A phenylalanine on a loop, right next to an aspartate, was the most distinctive residue of this site, which otherwise mixed acidic side chains with small hydrophobic patches. The target was a PilZ domain-containing protein from Erythrobacteraceae, possibly just one domain of it, and the binder was an antibody Fv. The structures and effects described here all came from computer models, with no experimental testing.

Target sequence: MQTRTTNRQGSDIVLNCRAPVQPAQAILCDISETGCRIELFDGHVDKGATIFFEIDERNEIAGQIVWVRGNEAGVKFMHKLGGAVRRALEL

Starting Fv: VH: QVQLVQSGAEVRKPGASTKVSCKASGYTFTSYYMHWVRQAPGQGLEWMGIIIPKVGYTTYAQKLQGRVTMTRDTSTSTVYMELSSLRSEDTAVYYCARQYIGPSPSDYYIDYWGQGTLVTVSS VL: QSVLTQPSSVSGTPGQRVTISCSGSSSKLAFYYFNWYQQLPGTAPKLLIYGNNKRPSGVPDRFSGSKSGTSASLAISGLQSEDEADYYCAATSHVRLRQVFGGGTKLTVL

The predicted pose of the binder on its target:
């Protein structure tokens, strides 16, 4: 079983995100109304941290890190994804 | 000053593989994404996939999933596209194409293209 | 998947204004931005318009783009013989990695 990011083929969603330290980018995978799995380009996040994903000037997704594995993390959204966000992500 | 220089034309038989290279210069290689786009003779542009050179992440067009592999070498600022199980309909010019990523949602576009690589698949 | 439909060809005479349409078949394209690429015979494509209506440096102001809903249009005023080329619309979203290309339009200058 491979764990490297180069073998991830399903998601094409990349968002700018921010955690307490600095801006980053993440690939959002396995998105549901209540959560997703992410792969971070750089850095790390800690379990329990708050993370924000930018959609546009009016829309963002707020979530909490519920697990961390290398450059991957599980995110639980603070709120179910709204209609505008779901349309922007083509969900 | 930005240049994307691709490897030379190739002739392959059906069932073989081809690997096309695209060497980037004149910019910070890991700060941009790289697409591969092909164009069959007399036809339009067909998106094949993208690689994010900074992290090596790839995603491919669904119709090519399982036959295409994109890789990069950051030490040489080079991306590669390999297409396997070649068929005659894979005869095309293959382009690498750099994606600019700007601060605004409207600032996402291909700004430079390689010169193209003709791959001919014939028996 | 979203399909962008362009006329296969358009023609005009020098000095005329011509338009090339790009009709999107998916409501998802309301959230996308349209780019246009020019491909001269025997050459690689070149960026002509981005962000629906913006021109990169070096592109003459006689080229203009617009978007309405899920569709886009490229206008060329003051048509010149060197404008004879293939023109591709493309749609992209800043949150998606993929590119969606139209089928292309051959512009003939008569």
């Amino acid at each position: 079983m491979q764990t490297r990011t180069t073998n991830r083929q399903g998601s094409d969603i990349v968002l700018n995100c921010r955690a307490p330290v600095q801006p980053a980018q993440a690939i959002l995978c396995d998105i549901s109304e209540t959560g997703c799995r992410i792969e971070l380009f750089d850095g790390h996040v800690d379990k329990g941290a708050t993370i924000f994903f930018e959609i546009d000037e009016r829309n963002e997704i707020a979530g909490q890190i519920v697990w961390v594995r290398g450059n991957e993390a599980g995110v639980k959204f603070m709120h179910k994804l709204g209609g505008a966000v779901r349309r922007a992500l083509e969900l | 000053q930005v240049q994307l220089v691709q490897s030379g034309a190739e002739v392959r038989k059906p069932g073989a593989s081809t690997k096309v290279s695209c060497k980037a210069s004149g910019y910070t290689f890991t700060s941009y994404y790289m697409h591969w786009v092909r164009q069959a003779p007399g036809q339009g542009l067909e998106w094949m996939g993208i690689i994010i050179p900074k992290v090596g992440y790839t995603t491919y067009a669904q119709k090519l999933q399982g036959r295409v592999t994109m890789t990069r070498d950051t030490s040489t600022s080079t991306v590669y596209m390999e297409l396997s199980s070649l068929r005659s309909e894979d005869t095309a010019v293959y382009y690498c194409a750099r994606q600019y990523i700007g601060p605004s949602p409207s600032d996402y576009y291909i700004d430079y293209w390689g010169q193209g690589t003709l791959v001919t698949v014939s028996s | 998947q979203s399909v962008l439909t362009q006329p296969s060809s358009v023609s005009g005479t020098p000095g005329q204004r011509v338009t090339i349409s790009c009709s999107g078949s998916s409501s998802k394209l309301a959230f996308y931005y349209f780019n246009w690429y020019q491909q001269l015979p025997g050459t690689a494509p070149k960026l002509l318009i981005y962000g629906n209506n913006k021109r990169p440096s070096g592109v003459p102001d006689r080229f203009s783009g617009s978007k309405s809903g899920t569709s886009a249009s490229l206008a060329i005023s003051g048509l010149q013989s060197e404008d004879e080329a293939d023109y591709y619309c493309a749609a992209t979203s800043h949150v998606r990695l993929r590119q969606v290309f139209g089928g292309g339009t051959k512009l003939t200058v008569l």

HC and LC mark the antibody's heavy and light chain residues, numbered sequentially along each chain.

The first design put glycine in place of LC Asn53, a CDR-L2 residue with no steady hold on the target. Predicted affinity stayed about level, and the starting Fv remained the current lead. Glycine made no lasting contact either, so the interface probably had little to gain or lose here.

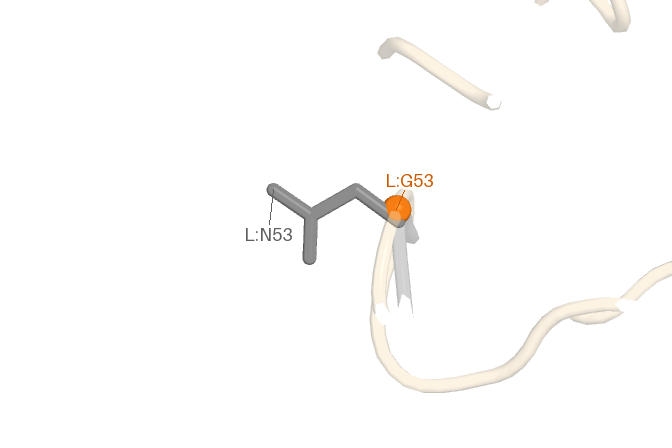
Glycine in place of LC Asn53, with the old side chain gray and the new one orange; target residues, blue in the close-ups, are too distant to appear here. Only one of the repeated predictions is pictured each time, with dashes for its possible hydrogen bonds; the discussion ignores those that don't recur across predictions.

Next came histidine in place of HC Thr59, which sat in CDR-H2 against target Asp12. Predicted affinity rose, making this the current lead. Histidine kept that contact, packed on target Gln9 and hydrogen-bonded to the backbone of target Gly10, while HC Gln65 and the backbone of HC Tyr60 gained hydrogen bonds to target Gln9. The larger ring probably covered more of this polar loop than threonine could.

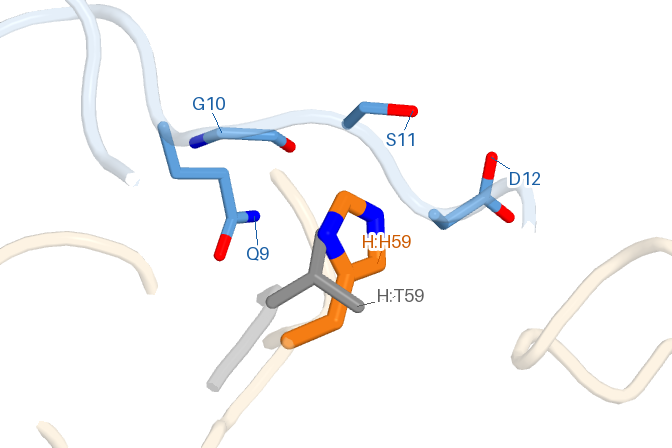
Histidine in place of HC Thr59, with target Gln9, Gly10, Ser11 and Asp12.

In CDR-L1, methionine was tried in place of LC Phe31, which rested on target Arg87. This made no real difference to predicted affinity, and the lead kept phenylalanine. Methionine lay against neighboring target Ala88 instead, apparently trading one modest contact on that helix for another.

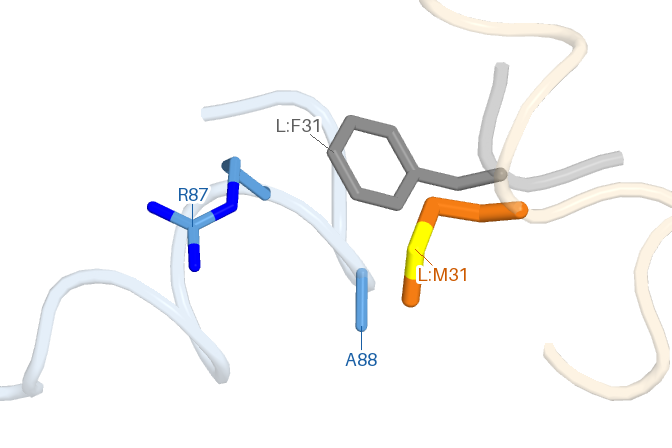
Methionine in place of LC Phe31, with target Arg87 and Ala88.

Another design had asparagine in place of LC Arg96 in CDR-L3. The arginine formed salt bridges with target Asp12 and Glu90, packed against both and against target Ile13, and hydrogen-bonded to the backbone of target Leu89. Predicted affinity fell sharply, so arginine stayed. The complex could no longer be modelled reliably, leaving no new contacts to interpret. Short, neutral asparagine presumably lacked both the reach and the charge to link two acidic residues from distant parts of the target's sequence.

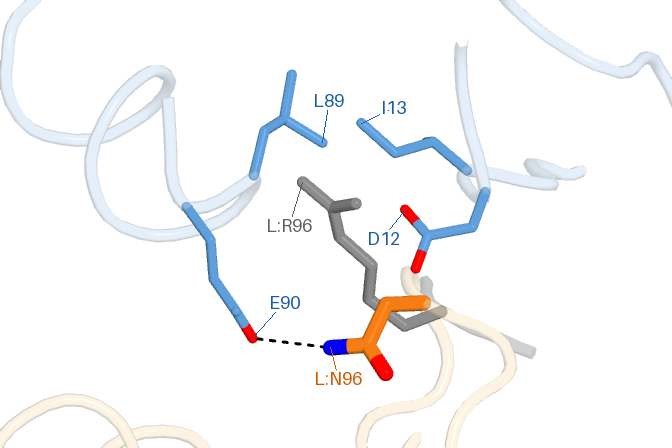
Asparagine in place of LC Arg96, with target Asp12, Ile13, Leu89 and Glu90.

Tyrosine then went in place of HC His59, which touched target Gln9, Gly10 and Asp12. Predicted affinity hardly moved, and histidine was retained. Tyrosine packed on target Ser11 and Asp12 without the hydrogen bond to Gly10, and backbone hydrogen bonds to target Asp12 appeared from LC Leu97 and Arg98. Since the two rings performed alike, covering the loop may have mattered more than any particular hydrogen bond.

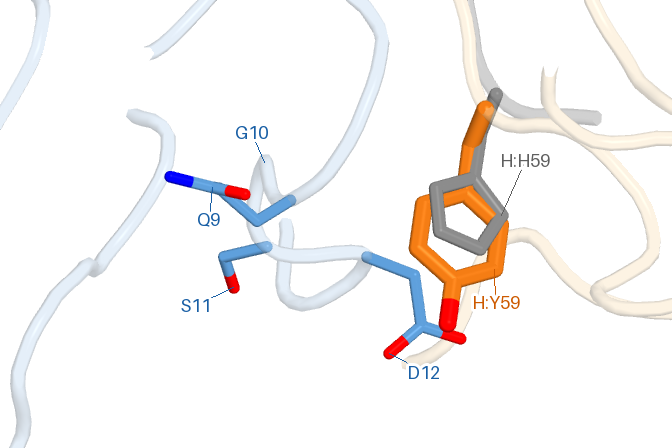
Tyrosine in place of HC His59, with target Gln9, Gly10, Ser11 and Asp12.

The next mutation was arginine in place of LC Ser93, a CDR-L3 residue that only grazed target Ala88. With predicted affinity essentially unchanged, it was not carried forward. Arginine hydrogen-bonded to the backbone of target Ala88, and the loop gained backbone bonds to target Asp12. However, LC Arg96 stopped packing on target Glu90 and LC Arg98 lost its salt bridge to it, so gains and losses may have cancelled.

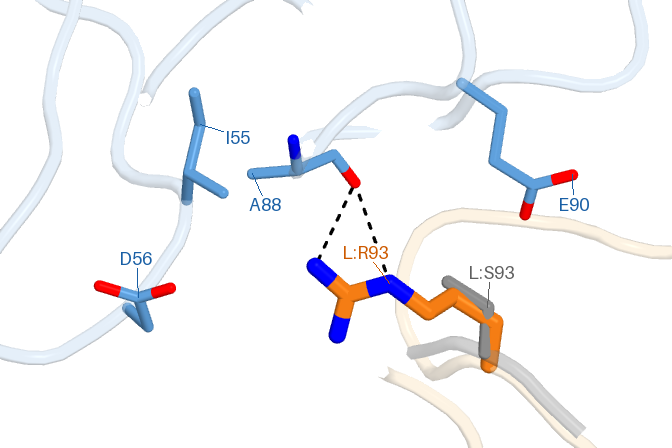
Arginine in place of LC Ser93, with target Ile55, Asp56, Ala88 and Glu90.

Back in CDR-H2, isoleucine was put in place of HC Val55, which leaned on the ring of target Phe41. Predicted affinity held steady, and valine stayed in the lead. Isoleucine made the same contact, its one extra carbon apparently too little to reach anything new.

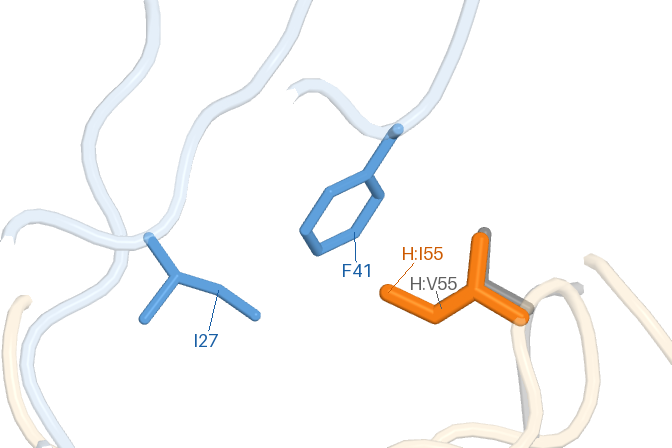
Isoleucine in place of HC Val55, with target Ile27 and Phe41.

In CDR-H3, a design placed tyrosine in place of HC Pro105, which just brushed target Asp56. Up went predicted affinity, and this became the current lead. Tyrosine packed on target Asn16, Glu54 and Asp56 and hydrogen-bonded to the backbones of the first two. The antibody also shifted, giving HC Tyr108 hydrogen bonds to target Asn16 and Gln25 while HC His59 lost its hold on target Gln9 and Gly10. A projecting ring probably reached surface that compact proline could not, although the rearrangement may have contributed too.

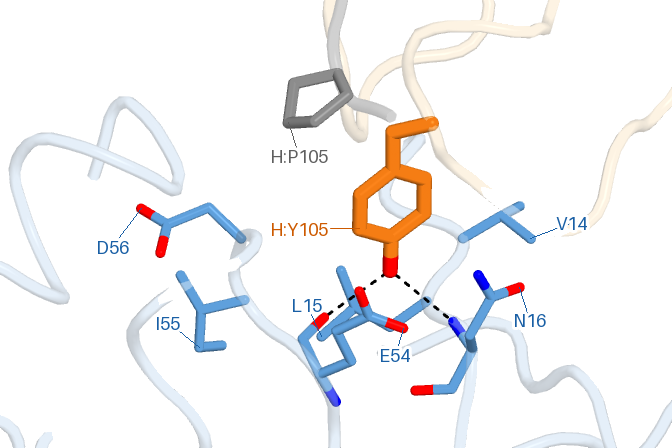
Tyrosine in place of HC Pro105, with target Val14, Leu15, Asn16, Glu54, Ile55 and Asp56.

Leucine was next, in place of LC His94 in CDR-L3, which hydrogen-bonded to the backbone of target Ile55. Predicted affinity fell, and the mutation was dropped. Leucine only skimmed target Ile55 and Asp56, and LC Arg96 lost a hydrogen bond to the backbone of target Glu90. Exposed backbone needs a polar partner, which likely explains why a hydrocarbon side chain suited this spot poorly, even beside an isoleucine.

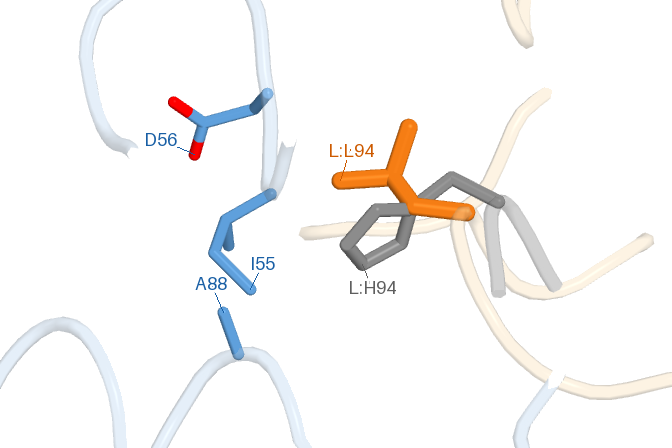
Leucine in place of LC His94, with target Ile55, Asp56 and Ala88.

Phenylalanine in place of HC Tyr57 removed a single hydroxyl from CDR-H2, where the tyrosine hydrogen-bonded to the backbone of target Ser11 and packed on target Ile27. The result was a fall in predicted affinity, so tyrosine remained. Phenylalanine lay against target Gly10, Ser11 and Ile27 but could not make the hydrogen bond. HC His59 regained contacts, while HC Tyr33 let go of target Gln25 and HC Tyr105 of target Asn16. The hydroxyl may have helped position the heavy chain, a job that ring packing alone did not do.

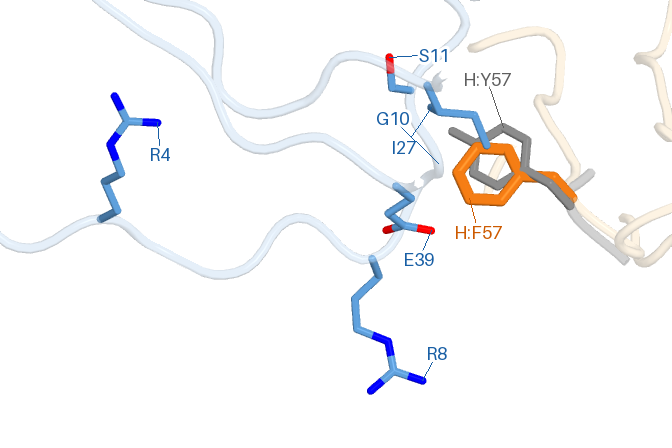
Phenylalanine in place of HC Tyr57, with target Arg4, Arg8, Gly10, Ser11, Ile27 and Glu39.

The following design had tryptophan in place of HC Val55, whose only partner was still target Phe41. Predicted affinity rose, and the design took over as the current lead. Tryptophan packed on target Phe41 and Asp42 and hydrogen-bonded to target Gln25. As the antibody resettled, HC Ile52 moved from target Phe41 to Val14, HC Tyr57 picked up both, and HC Tyr105 left target Asn16. The indole probably suited this mixed patch by offering a broad face to the phenylalanine and an NH to the glutamine, neither of which valine or isoleucine could supply.

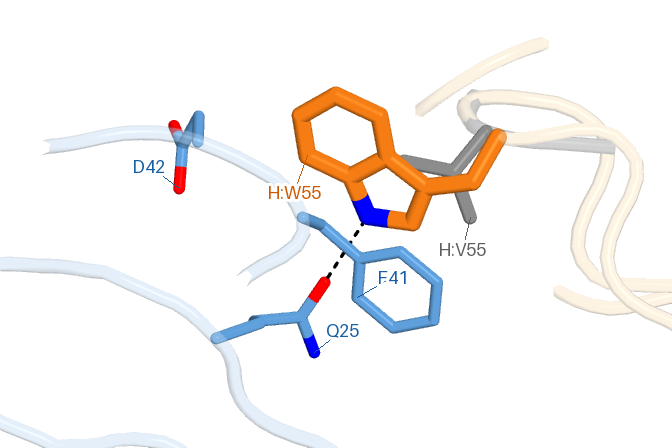
Tryptophan in place of HC Val55, with target Gln25, Phe41 and Asp42 and the old binder overlaid on the new pose.

Histidine was then tried in place of HC Tyr57, which by now packed on target Val14, Ile27 and Phe41 besides bonding to the backbone of target Ser11. It lowered predicted affinity and was set aside. Histidine preserved the hydrogen bond and most of the packing, but both it and HC Ile52 lost target Val14, and HC Trp55 lost its bond to target Gln25. Taken with the phenylalanine result, this suggested that the position needed both a full-sized ring and a hydrogen-bonding tip.

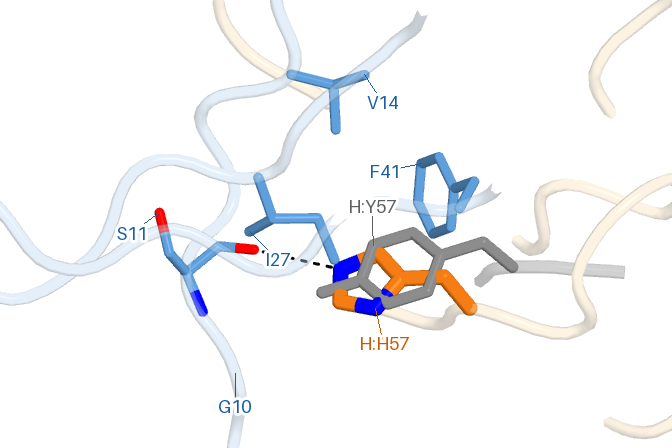
Histidine in place of HC Tyr57, with target Gly10, Ser11, Val14, Ile27 and Phe41.

In CDR-H1, proline went in place of HC Tyr33, a hydrogen-bond partner of target Gln25. Predicted affinity fell steeply, leaving the lead as it was. Proline had no stable contact with the target, and the antibody shifted, separating HC Trp55 from target Gln25 and Asp42 and HC Ile52 from target Val14. Both hydrogen bonds to the glutamine were therefore gone. Proline may also have strained the antibody's backbone, so the cost could not be assigned to the missing tyrosine bond alone.

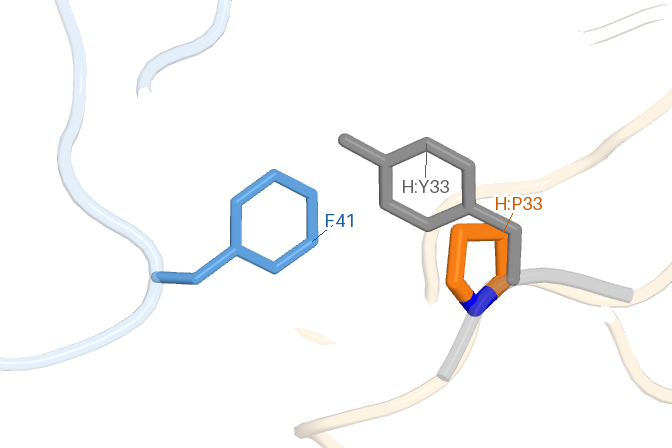
Proline in place of HC Tyr33, with target Phe41 and the old binder overlaid on the new pose.

Threonine followed, in place of LC Phe31, which in the current lead rested on target Ala88. Predicted affinity was much the same, and phenylalanine was kept. Threonine packed on target Arg87 instead. Aromatic, flexible and small polar side chains had all fared alike here, suggesting a peripheral contact with little chemical preference.

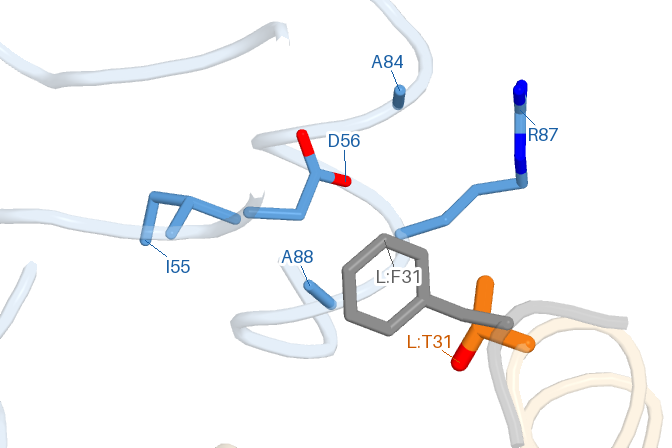
Threonine in place of LC Phe31, with target Ile55, Asp56, Ala84, Arg87 and Ala88.

Another mutation put glycine in place of LC Leu97 in CDR-L3. The leucine packed on target Asp12 and Val14, and its backbone hydrogen-bonded to that of Asp12. Predicted affinity dropped, and the lead was unchanged. Glycine kept no steady contact, not even the backbone bond, and in the shifted complex HC Trp55 lost target Gln25 and Asp42. Leucine's side chain had probably helped seat the loop so that the two backbones could pair.

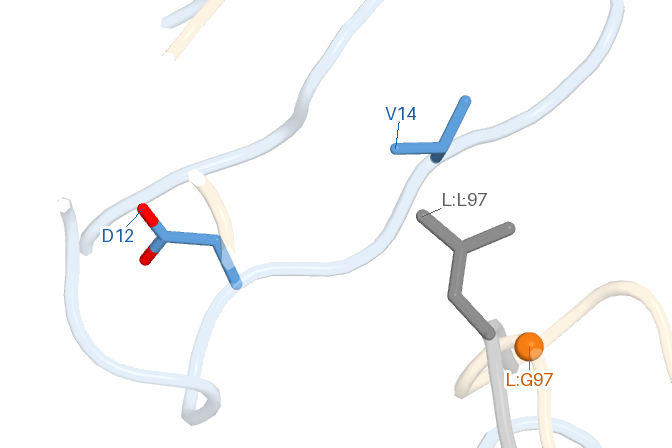
Glycine in place of LC Leu97, with target Asp12 and Val14.

The same position then received histidine in place of LC Leu97, with its contacts to target Asp12 and Val14 again at stake. This time predicted affinity fell a long way, and leucine stayed. Histidine kept the backbone pairing, packed on target Val14 and even hydrogen-bonded to its backbone, though HC Ile52 and Tyr57 both lost that valine. A polar ring may have disrupted the hydrophobic cluster around it, but the contacts did not fully explain why histidine fared worse than glycine.

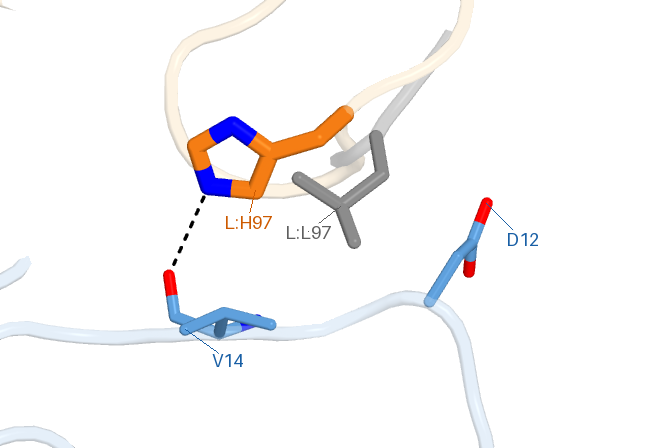
Histidine in place of LC Leu97, with target Asp12 and Val14.

Histidine was also tried in place of HC Tyr105, which at this stage hydrogen-bonded to target Glu54 and packed on target Asp56 and Glu57. Predicted affinity showed no clear change, so the lead retained tyrosine. Histidine touched only target Asp56. That suggested a ring lying against this aspartate was enough, with the bond to the glutamate adding little.

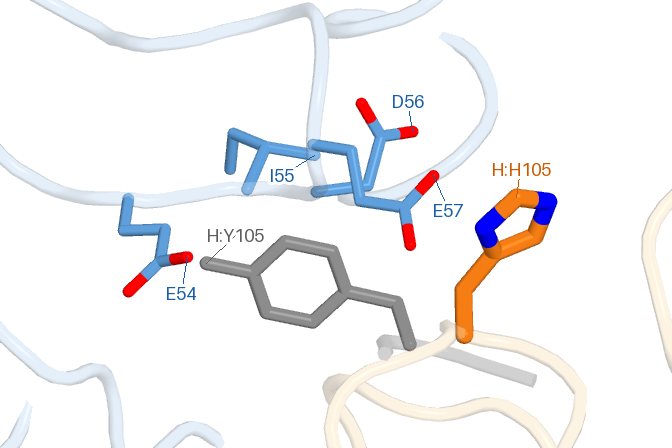
Histidine in place of HC Tyr105, with target Glu54, Ile55, Asp56 and Glu57.

Lysine was put in place of HC Trp55, which packed on target Phe41 and Asp42 and bonded to target Gln25. Predicted affinity fell, and tryptophan was kept. Lysine still touched target Phe41 and hydrogen-bonded to the backbone of target Leu40, while HC Lys54 formed a salt bridge with target Asp42. But the position lost its link to target Gln25, and HC Ile52 and Tyr57 came off target Val14. A thin, flexible chain apparently could not support the surrounding packing as the indole had.

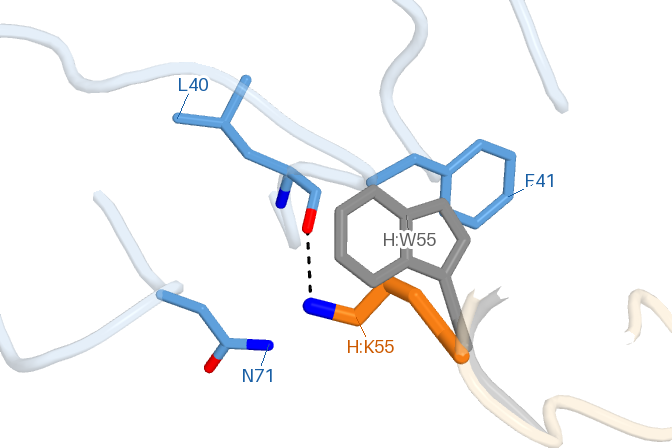
Lysine in place of HC Trp55, with target Leu40, Phe41 and Asn71 and the old binder overlaid on the new pose.

The best design overall carried three mutations: tryptophan in place of HC Val55, histidine in place of HC Thr59 and tyrosine in place of HC Pro105. Its predicted affinity was far above that of the starting Fv, although the modelled interface was only moderately certain.

Final Fv: VH: QVQLVQSGAEVRKPGASTKVSCKASGYTFTSYYMHWVRQAPGQGLEWMGIIIPKWGYTHYAQKLQGRVTMTRDTSTSTVYMELSSLRSEDTAVYYCARQYIGPSYSDYYIDYWGQGTLVTVSS VL: QSVLTQPSSVSGTPGQRVTISCSGSSSKLAFYYFNWYQQLPGTAPKLLIYGNNKRPSGVPDRFSGSKSGTSASLAISGLQSEDEADYYCAATSHVRLRQVFGGGTKLTVL

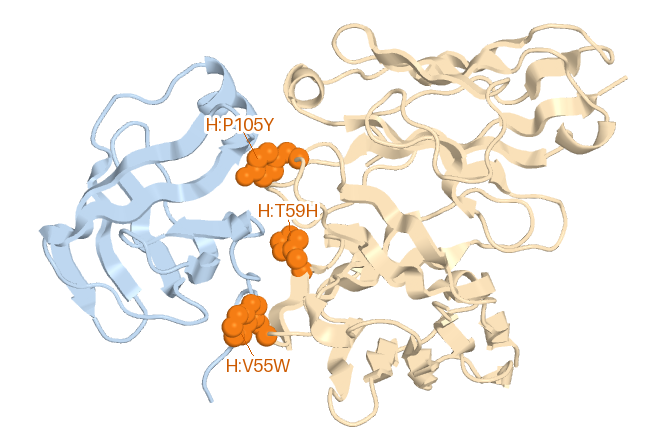
The whole final complex, with the target pale blue, the binder pale orange and the side chains that differ from the start as orange spheres.

For this target, the predictions favored a long, positive side chain between target Asp12 and Glu90, supplied by LC Arg96 with LC Arg98 alongside. They favored hydrophobic packing around target Val14 from LC Leu97, HC Ile52 and HC Tyr57, the last also needing its hydroxyl for the target Ser11 backbone. Target Gln25 was best served by hydrogen bonds from HC Tyr33 and Trp55, with the tryptophan also covering target Phe41, and the target Ile55 backbone by a polar partner such as LC His94. At HC positions 59 and 105, either histidine or tyrosine suited the polar surface, while LC positions 31, 53 and 93 tolerated the mutations tried.

The changes to avoid, according to the models, were above all a short neutral residue at LC 96, histidine at LC 97 and proline at HC 33. They also disfavored glycine at LC 97, leucine at LC 94, lysine in place of HC Trp55, and giving up either the size or the hydroxyl of HC Tyr57.